Reading a nanobody's interface with a gp18 domain protein

An arginine on a loop of the target lies among several side chains of the starting binder, with a phenylalanine two places along and a set of strands nearby. The target is a cyanophage baseplate Pam3 plug gp18 domain-containing protein from an Acetobacteraceae bacterium, possibly just one domain of it. The binder is a nanobody. All structures and outcomes here come from computation, not from experiment.

Target sequence: MSEAFLIPISALSDQKFTLEIQNQKLQLHLRQRKYGLYCDLWINDVLRLAGRLCLDRTFLLQDSTRPLQGDFIFIDTQGQEDPDYSALGERFKLYFQSM

Starting nanobody: QVQLVESGGGLVQPGGSLRLSCAASGSISRYTLMGWYRQAPGKQRELVAHILGNTATHYADSVKGRFTISRDNAKNTVYLQMNSLKPEDTAVYYCNEERLLSGSEAPRPREDFTSWGQGTQVTVSS

This is the structural model for those sequences.
Amino acid sequence: MSEAFLIPISALSDQKFTLEIQNQKLQLHLRQRKYGLYCDLWINDVLRLAGRLCLDRTFLLQDSTRPLQGDFIFIDTQGQEDPDYSALGERFKLYFQSM
Amino acid sequence: QVQLVESGGGLVQPGGSLRLSCAASGSISRYTLMGWYRQAPGKQRELVAHILGNTATHYADSVKGRFTISRDNAKNTVYLQMNSLKPEDTAVYYCNEERLLSGSEAPRPREDFTSWGQGTQVTVSS
């Protein structure tokens, strides 16, 4: 059934990292801006998200998941606030939840 | 609609154990965050533990190592095993269910996507 696992991230205002999930190459770029944390995301070097605002308890890729079977989600472990760079990885955790 | 009913609370001596249950009636989406919160008299409600999927757990620092959250999907039930109980654990314990949102559901408020139980009292006293 559905499984979820933690994506390690750092409390940085700008970070870019590569993941392999379901034999797909992913790259995420998280950047803090004035109005929130934004994500650019590539699957197999094809840009799927450009400047997606990251929201608490809201799936990140939504309709752009293919070929992934699953999606990313931020969870505020201390409240229901949208993620902010200063507490990424501890208060604001990123998960991948498979289908 | 989902209704949540907590059970298993009671009076216990320090060092004791209790197991709380949260039974859900109705249909629960497989993409939900289930959690336990508690509220002591005069204090704000605080997160105790939550579980995403079957195994992605998180615990408040004050309960880590003593409490375990688990989920039985066949019974639509979430458990909180509480060991080594302390007087500081005295509170009303609430189960909640939060539906995870797609982009089309992203507009707030969050209350439309959260269900709470009525709570069960846990008292730790000699």

Numbering runs sequentially along each chain and follows no antibody scheme. The arginine is target R57. At the start, the binder's CDR3 runs along target R57 to F59, its CDR2 faces target A4, T77 and Y95, and its CDR1 reaches target F59, I75 and Q97. Every swap is in the binder, and each design is built on the incumbent, the best design so far.

Is a design with L52S and A56S, both in CDR2, worth pursuing for binding?

Result: No, it is predicted to bind far worse. Binder L52 rests against target A4, Y95 and Q97, and binder A56 against A4 and Y95. With serines at both positions, no reliable binding arrangement emerges. Small polar side chains probably leave this largely nonpolar patch poorly covered, though the two swaps cannot be judged separately.

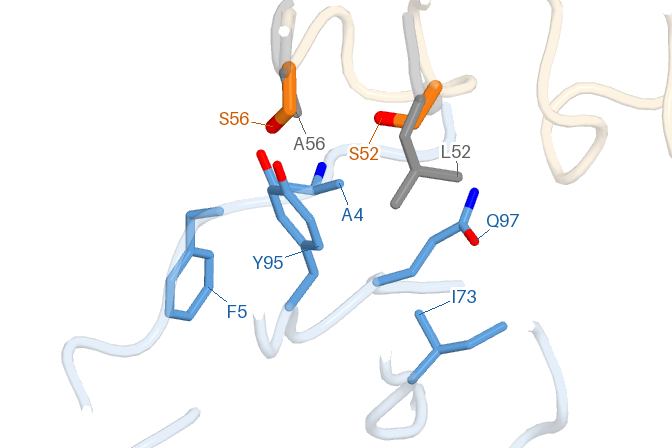
L52S and A56S, laid onto the earlier pose near target A4, Y95 and Q97, with old side chains gray, new ones orange and target residues blue. Here and below, any dashes link polar atoms that lie close in one sampled model; some don't hold up in repeat predictions, and the text doesn't count them.

Are L100E and L101V, in CDR3, harmful or helpful?

Result: Very harmful to predicted binding. Binder L100 nestles among target R57, F59 and I73. Binder L101 touches target T58 and forms backbone hydrogen bonds with R57 and F59. The new design has no dependable pose. Glutamate might seem a natural partner for R57, but burying its charge beside F59 and I73 is probably costly. The valine may also contribute.

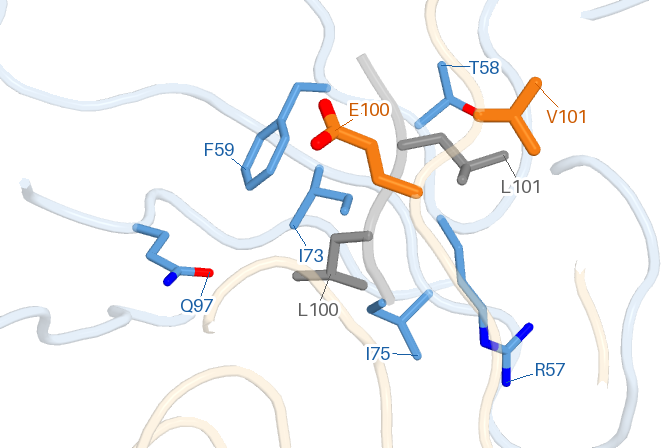
L100E and L101V beside target R57, T58, F59 and I73.

Relative to the incumbent, do G53L in CDR2 and L100R in CDR3 make a tighter or a looser binder?

Result: Far looser, by prediction. The nanobody docks differently, with R100 touching target L55 and forming a salt bridge to D82 instead of sitting by F59 and I73. Binder position 53 only grazes the target with either residue. A plausible reading is that arginine suits neither the nonpolar hollow nor the positive R57 beside it.

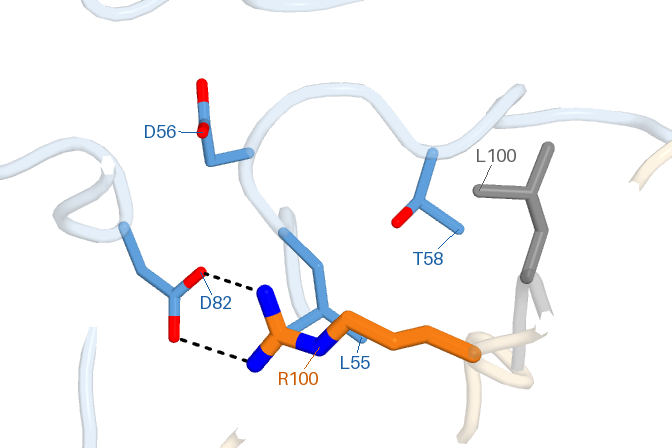
L100R near target L55, D56 and D82, with the old binder laid onto the new pose.

Is a design with L52M and T55N, in CDR2, worth pursuing?

Result: Not for binding, which is predicted to be about the same. M52 keeps target Y95 and exchanges A4 and Q97 for I73 and I75, while binder A56 loses A4. N55, like the threonine, merely brushes the target. Methionine appears to trade one set of nonpolar contacts for a comparable set.

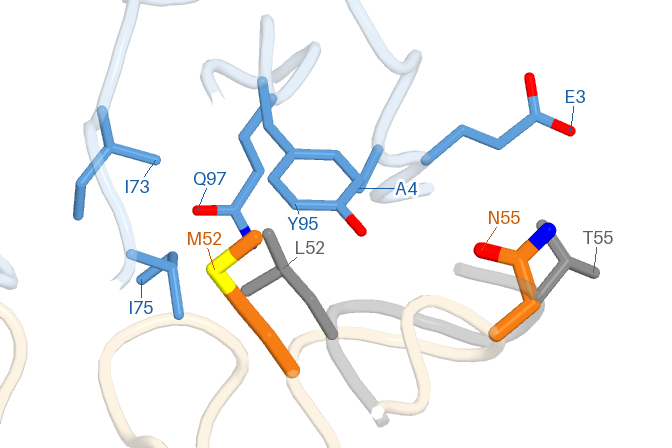
L52M and T55N near target A4, I73, I75 and Y95.

Do Y31M in CDR1 and A56L in CDR2 harm or help?

Result: They harm predicted binding. M31 retains the tyrosine's contacts with target F59 and Q97 and adds M99. L56 retains target A4 and Y95 and adds F5. Touching more residues is therefore no guarantee of a better design. The flat aromatic ring may be missed, or leucine may crowd a space suited to alanine.

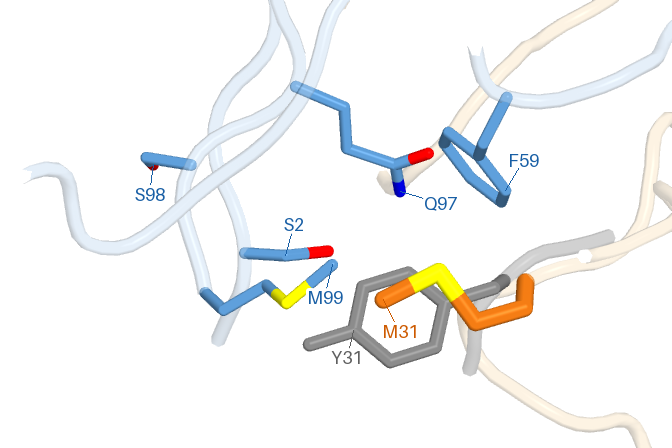
Y31M beside target F59, Q97 and M99.

With R30E in CDR1 and L101F in CDR3, is the binder tighter or looser?

Result: Neither; predicted affinity roughly matches the incumbent's. Binder position 30 only skims target S2 and Q97 with either charge. F101 keeps the backbone bonds to target R57 and F59 and the contact with T58. Since those bonds come from the main chain, a larger side chain can apparently fit here without adding much.

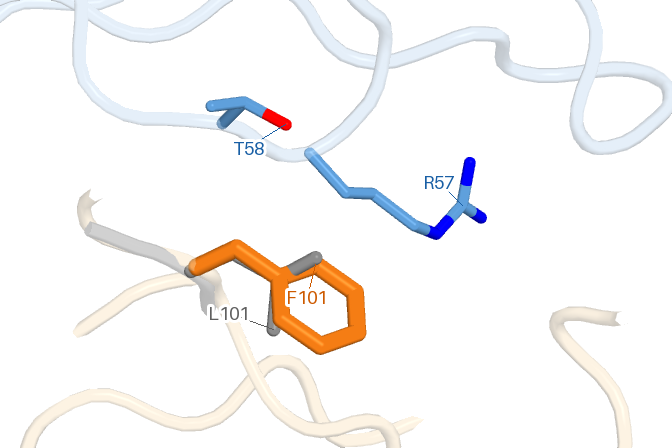
L101F beside target R57 and T58.

Is a design with E98Q and S102R, in CDR3, worth pursuing?

Result: Yes, it is predicted to bind better, and it becomes the incumbent. E98 had a salt bridge to target R57 and a hydrogen bond to Q80. Q98 gives these up but hydrogen-bonds to R57 and stays against it. Where S102 hardly reached the target, R102 lies against F59, bonds to the backbone of Q62 and forms a salt bridge with D63. Either swap could carry the gain, but the salt bridge to R57 is evidently dispensable in this design.

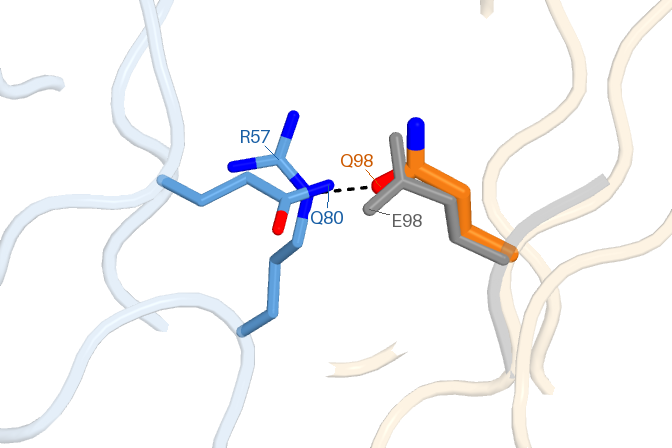
E98Q beside target R57 and Q80.

Are I28T in CDR1 and P109S in CDR3 harmful or helpful?

Result: Helpful, according to the prediction, and both are carried forward. Neither position touches the target consistently, before or after, so the contacts do not explain the gain. An indirect effect on the shape of the binder's loops is possible.

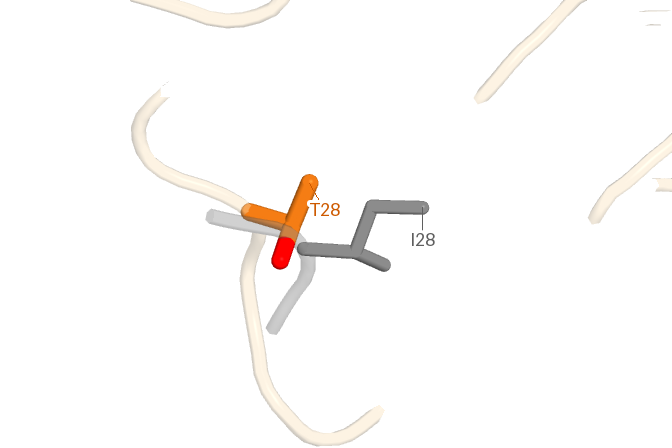
I28T, with no target residue close enough to be drawn.

Do Y31I in CDR1 and T55I in CDR2 give a tighter or a looser binder?

Result: Looser, as modelled. In the incumbent, Y31 touches target F59, Q97 and M99, and T55 hydrogen-bonds to the backbone of target A4. I31 loses F59, and I55, which has no hydroxyl, loses the bond. Either loss could matter. Together with the Y31M design, this hints that position 31 prefers its aromatic ring.

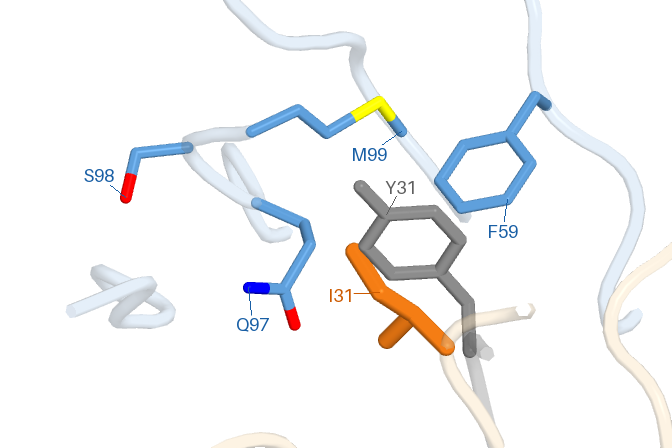
Y31I near target F59, Q97 and M99.

Is a design with L33I in CDR1 and R110Y in CDR3 worth pursuing?

Result: No, weaker binding is expected. I33 meets target I75 just as leucine does. R110 lies against target R57 and Q80, despite sharing R57's charge. Y110 removes that pairing of like charges, keeps Q80 and hydrogen-bonds to target D56, which looks attractive. The lost contact with R57 or the altered shape at position 33 may outweigh it.

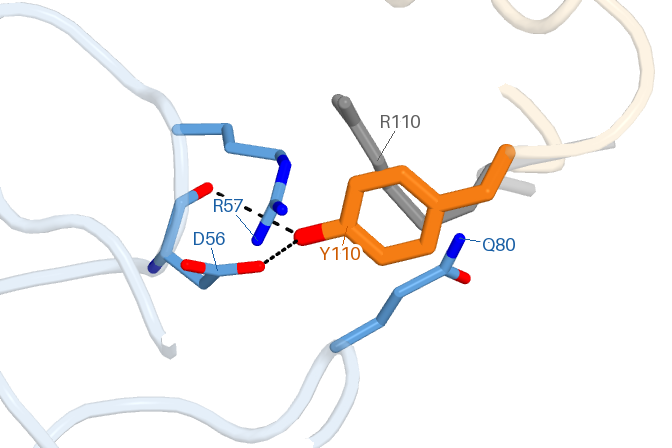
R110Y near target D56, R57 and Q80.

Are T55I in CDR2 and L100D in CDR3 harmful or helpful?

Result: Predicted to be very harmful. No credible pose is found in place of the one where T55 bonds to target A4 and L100 sits among R57, F59 and I73. The earlier design containing T55I still docked, so suspicion falls mainly on the aspartate. It echoes the glutamate and arginine designs in putting a charge into a nonpolar site.

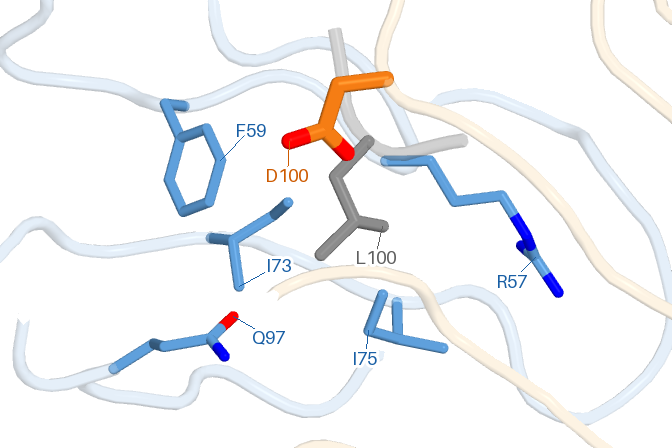
L100D, laid onto the earlier pose near target R57, F59 and I73.

Is the binder tighter or looser with L52I in CDR2 and L100I in CDR3?

Result: Far looser, the model predicts. I52 keeps target A4 and Y95 and adds I75. I100 keeps target F59 and I73 but exchanges R57 for T58. Nearby, binder R102 leaves target F59 and pairs with D63. These modest shifts do not account for so large a drop. Isoleucine branches closer to the backbone than leucine, so shape may matter as much as greasiness at one or both positions.

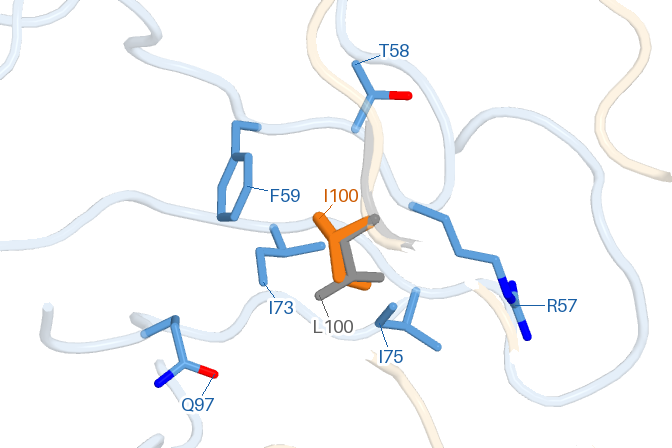
L100I among target R57, T58, F59 and I73.

Is a design with N54D and T55D, in CDR2, worth pursuing?

Result: No, it is predicted to bind worse. D54 keeps the asparagine's backbone bond to target S2 and settles against that residue. D55 loses the threonine's bond to target A4. Two new negative charges close to target E3 may also be unwelcome.

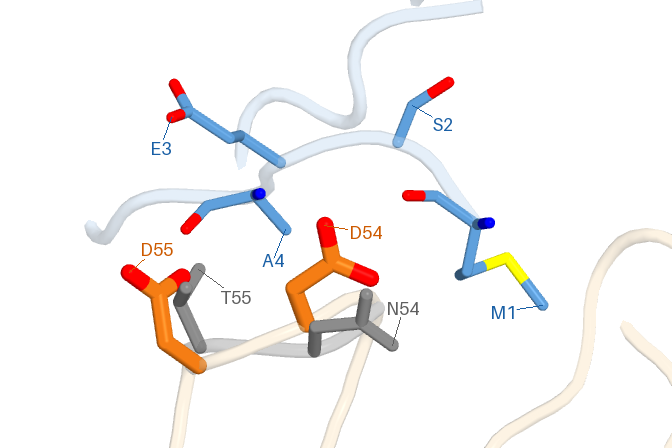
N54D and T55D near target S2, E3 and A4.

Do G103Y and P107G, in CDR3, harm or help?

Result: They help predicted binding, and this design becomes the incumbent. G103 offered only a backbone bond to target Q62. Y103 keeps it, spreads over target R52, L55, T58, L60 and Q62, and hydrogen-bonds to the backbone of L53. Binder R110 gains a bond to target T58, while binder T55 loses its bond to A4 and R102 its contact with F59. Position 107 makes no lasting contact. The tyrosine covering unused surface is the likelier cause, although the glycine may help the loop adjust.

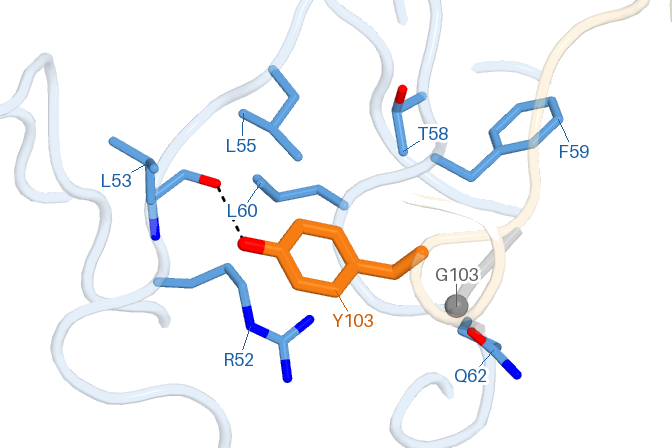
G103Y among target R52, L53, L55, T58, L60 and Q62.

Do T55D in CDR2 and R102H in CDR3 make the binder tighter or looser?

Result: Looser, by prediction. In this incumbent both T55 and R102 touch the target only lightly. D55 does likewise, and H102 gains a hydrogen bond to target Q62. Elsewhere, contacts reshuffle: binder L33 moves from target I75 to R57, A56 loses A4, and Q98 no longer lies against R57. The cause is unclear, but both designs containing T55D lose ground.

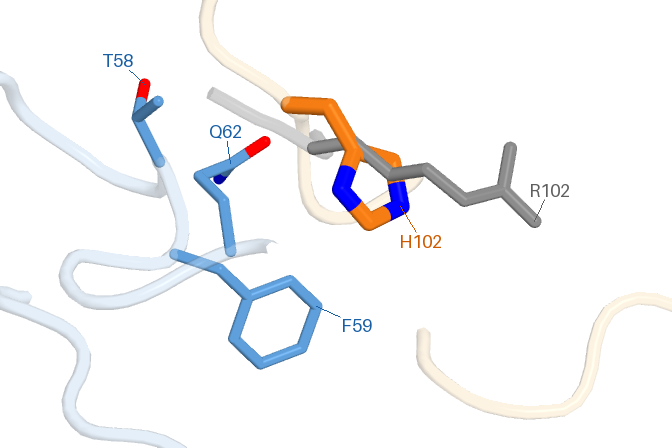
R102H near target T58, F59 and Q62.

Is a design with Y103N and A106L, in CDR3, worth pursuing?

Result: No, the predicted binding is weaker. N103 hydrogen-bonds to target D63 but gives up the tyrosine's broad footprint. Binder S104 loses its backbone bond to target Q62, and R110 its bond to T58. L106 has no steady contact where alanine grazed target L55. A small polar side chain at 103 probably cannot replace the ring's packing.

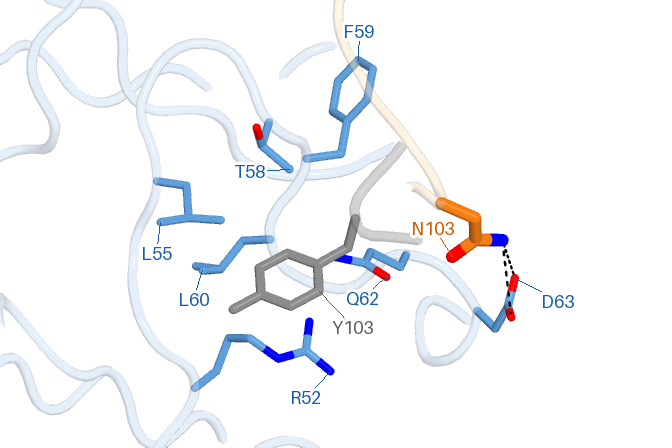
Y103N near target R52, L55, Q62 and D63.

Are N54G in CDR2 and Y103P in CDR3 harmful or helpful?

Result: Neither, apparently; predicted binding is about level, and the incumbent stays. Binder position 54 is peripheral with either residue. P103 rests against target R52, F59 and Q62, without the tyrosine's hydrogen bonds. Tyrosine is thus not the only workable choice. Proline's compact nonpolar ring, and perhaps its stiffening of the loop, may compensate for the smaller footprint.

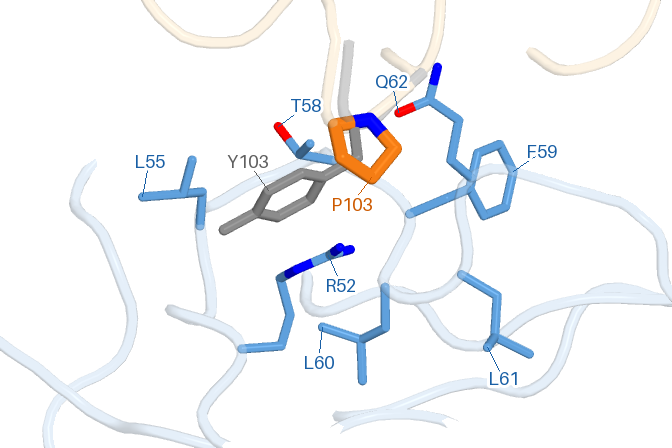
Y103P near target R52, F59 and Q62.

Is a binder with G53M in CDR2 and L101V in CDR3 tighter or looser?

Result: Looser, as computed. M53, like glycine, only brushes target S2 and Q97. V101 keeps the backbone bonds to target R57 and F59 and the contact with T58. However, binder A56 loses target A4, Y103 loses L60, and R110 shifts from R57 to D56. Giving up a flexible glycine, or branching next to the bonded backbone, may distort the loops slightly.

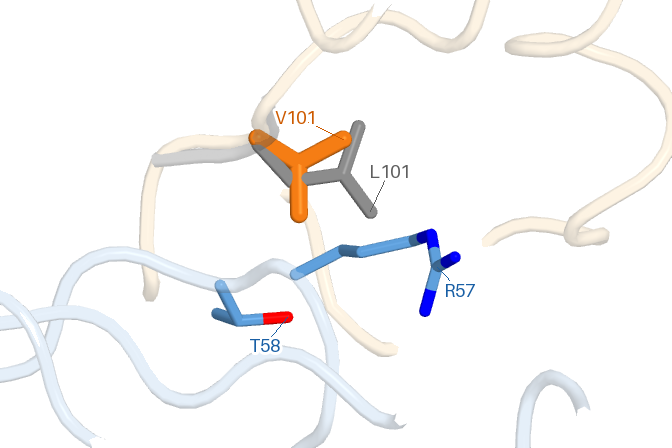
L101V beside target R57 and T58.

Is a design with L100Y and L101M, in CDR3, worth pursuing?

Result: No, it is expected to bind worse. Y100 keeps target F59 and I73 and hydrogen-bonds to Q97, but leaves R57. Binder Y31 in turn loses Q97, and L52 loses A4. M101 preserves the leucine's interactions. The larger ring at 100 seems to compete with its neighbours for room.

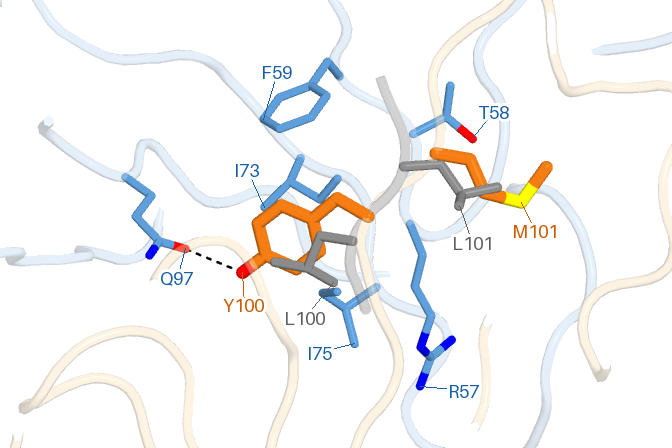
L100Y and L101M near target R57, F59, I73 and Q97.

The best design overall is the one that introduced G103Y and P107G, and it also carries I28T, E98Q, S102R and P109S. It is predicted to bind far better than the start, with a confidently modelled interface.

Final nanobody: QVQLVESGGGLVQPGGSLRLSCAASGSTSRYTLMGWYRQAPGKQRELVAHILGNTATHYADSVKGRFTISRDNAKNTVYLQMNSLKPEDTAVYYCNEQRLLRYSEAGRSREDFTSWGQGTQVTVSS

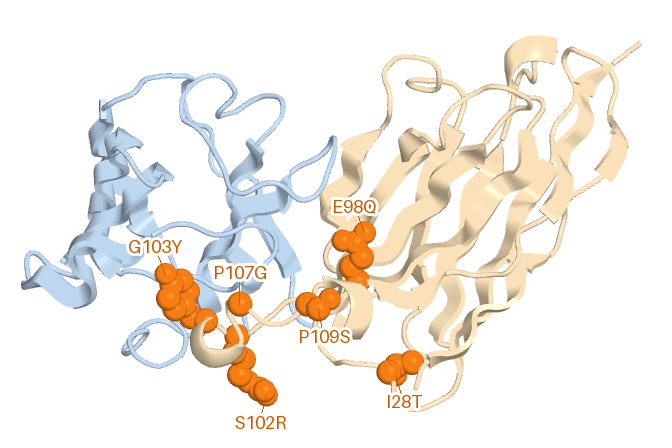
The final complex, with the target pale blue, the binder pale orange and side chains that differ from the start shown as orange spheres.

What does this target want from a binder? Because the swaps came in pairs, preferences at single positions are inferences. The predictions favor a CDR3 laid along the target's R57 loop, with leucine at binder position 100 against target R57, F59 and I73. Position 101 supplies backbone bonds to that loop, and leucine or phenylalanine serves there. At 103 they favor a ring, either tyrosine across the patch around target R52, L55, L60 and Q62, or proline over part of it. Binder Q98 and R110 flank target R57, and binder S104 bonds to target Q62.

Across the target's strands, the predictions favor an aromatic residue at binder position 31, leucine at 33, leucine or methionine at 52, and a small alanine at 56. Binder H50 and H58 rest against target T77 and are untested. The predictions disfavor any charge at 100, serines at 52 and 56 together, isoleucines at 52 and 100 together, and a small polar residue at 103. Designs with aspartate or isoleucine at 55, valine at 101 or bulk at 53 also fare worse. Overall, the modelled interface rewards well-fitted nonpolar side chains and preserved backbone pairing more consistently than added charges or extra hydrogen bonds.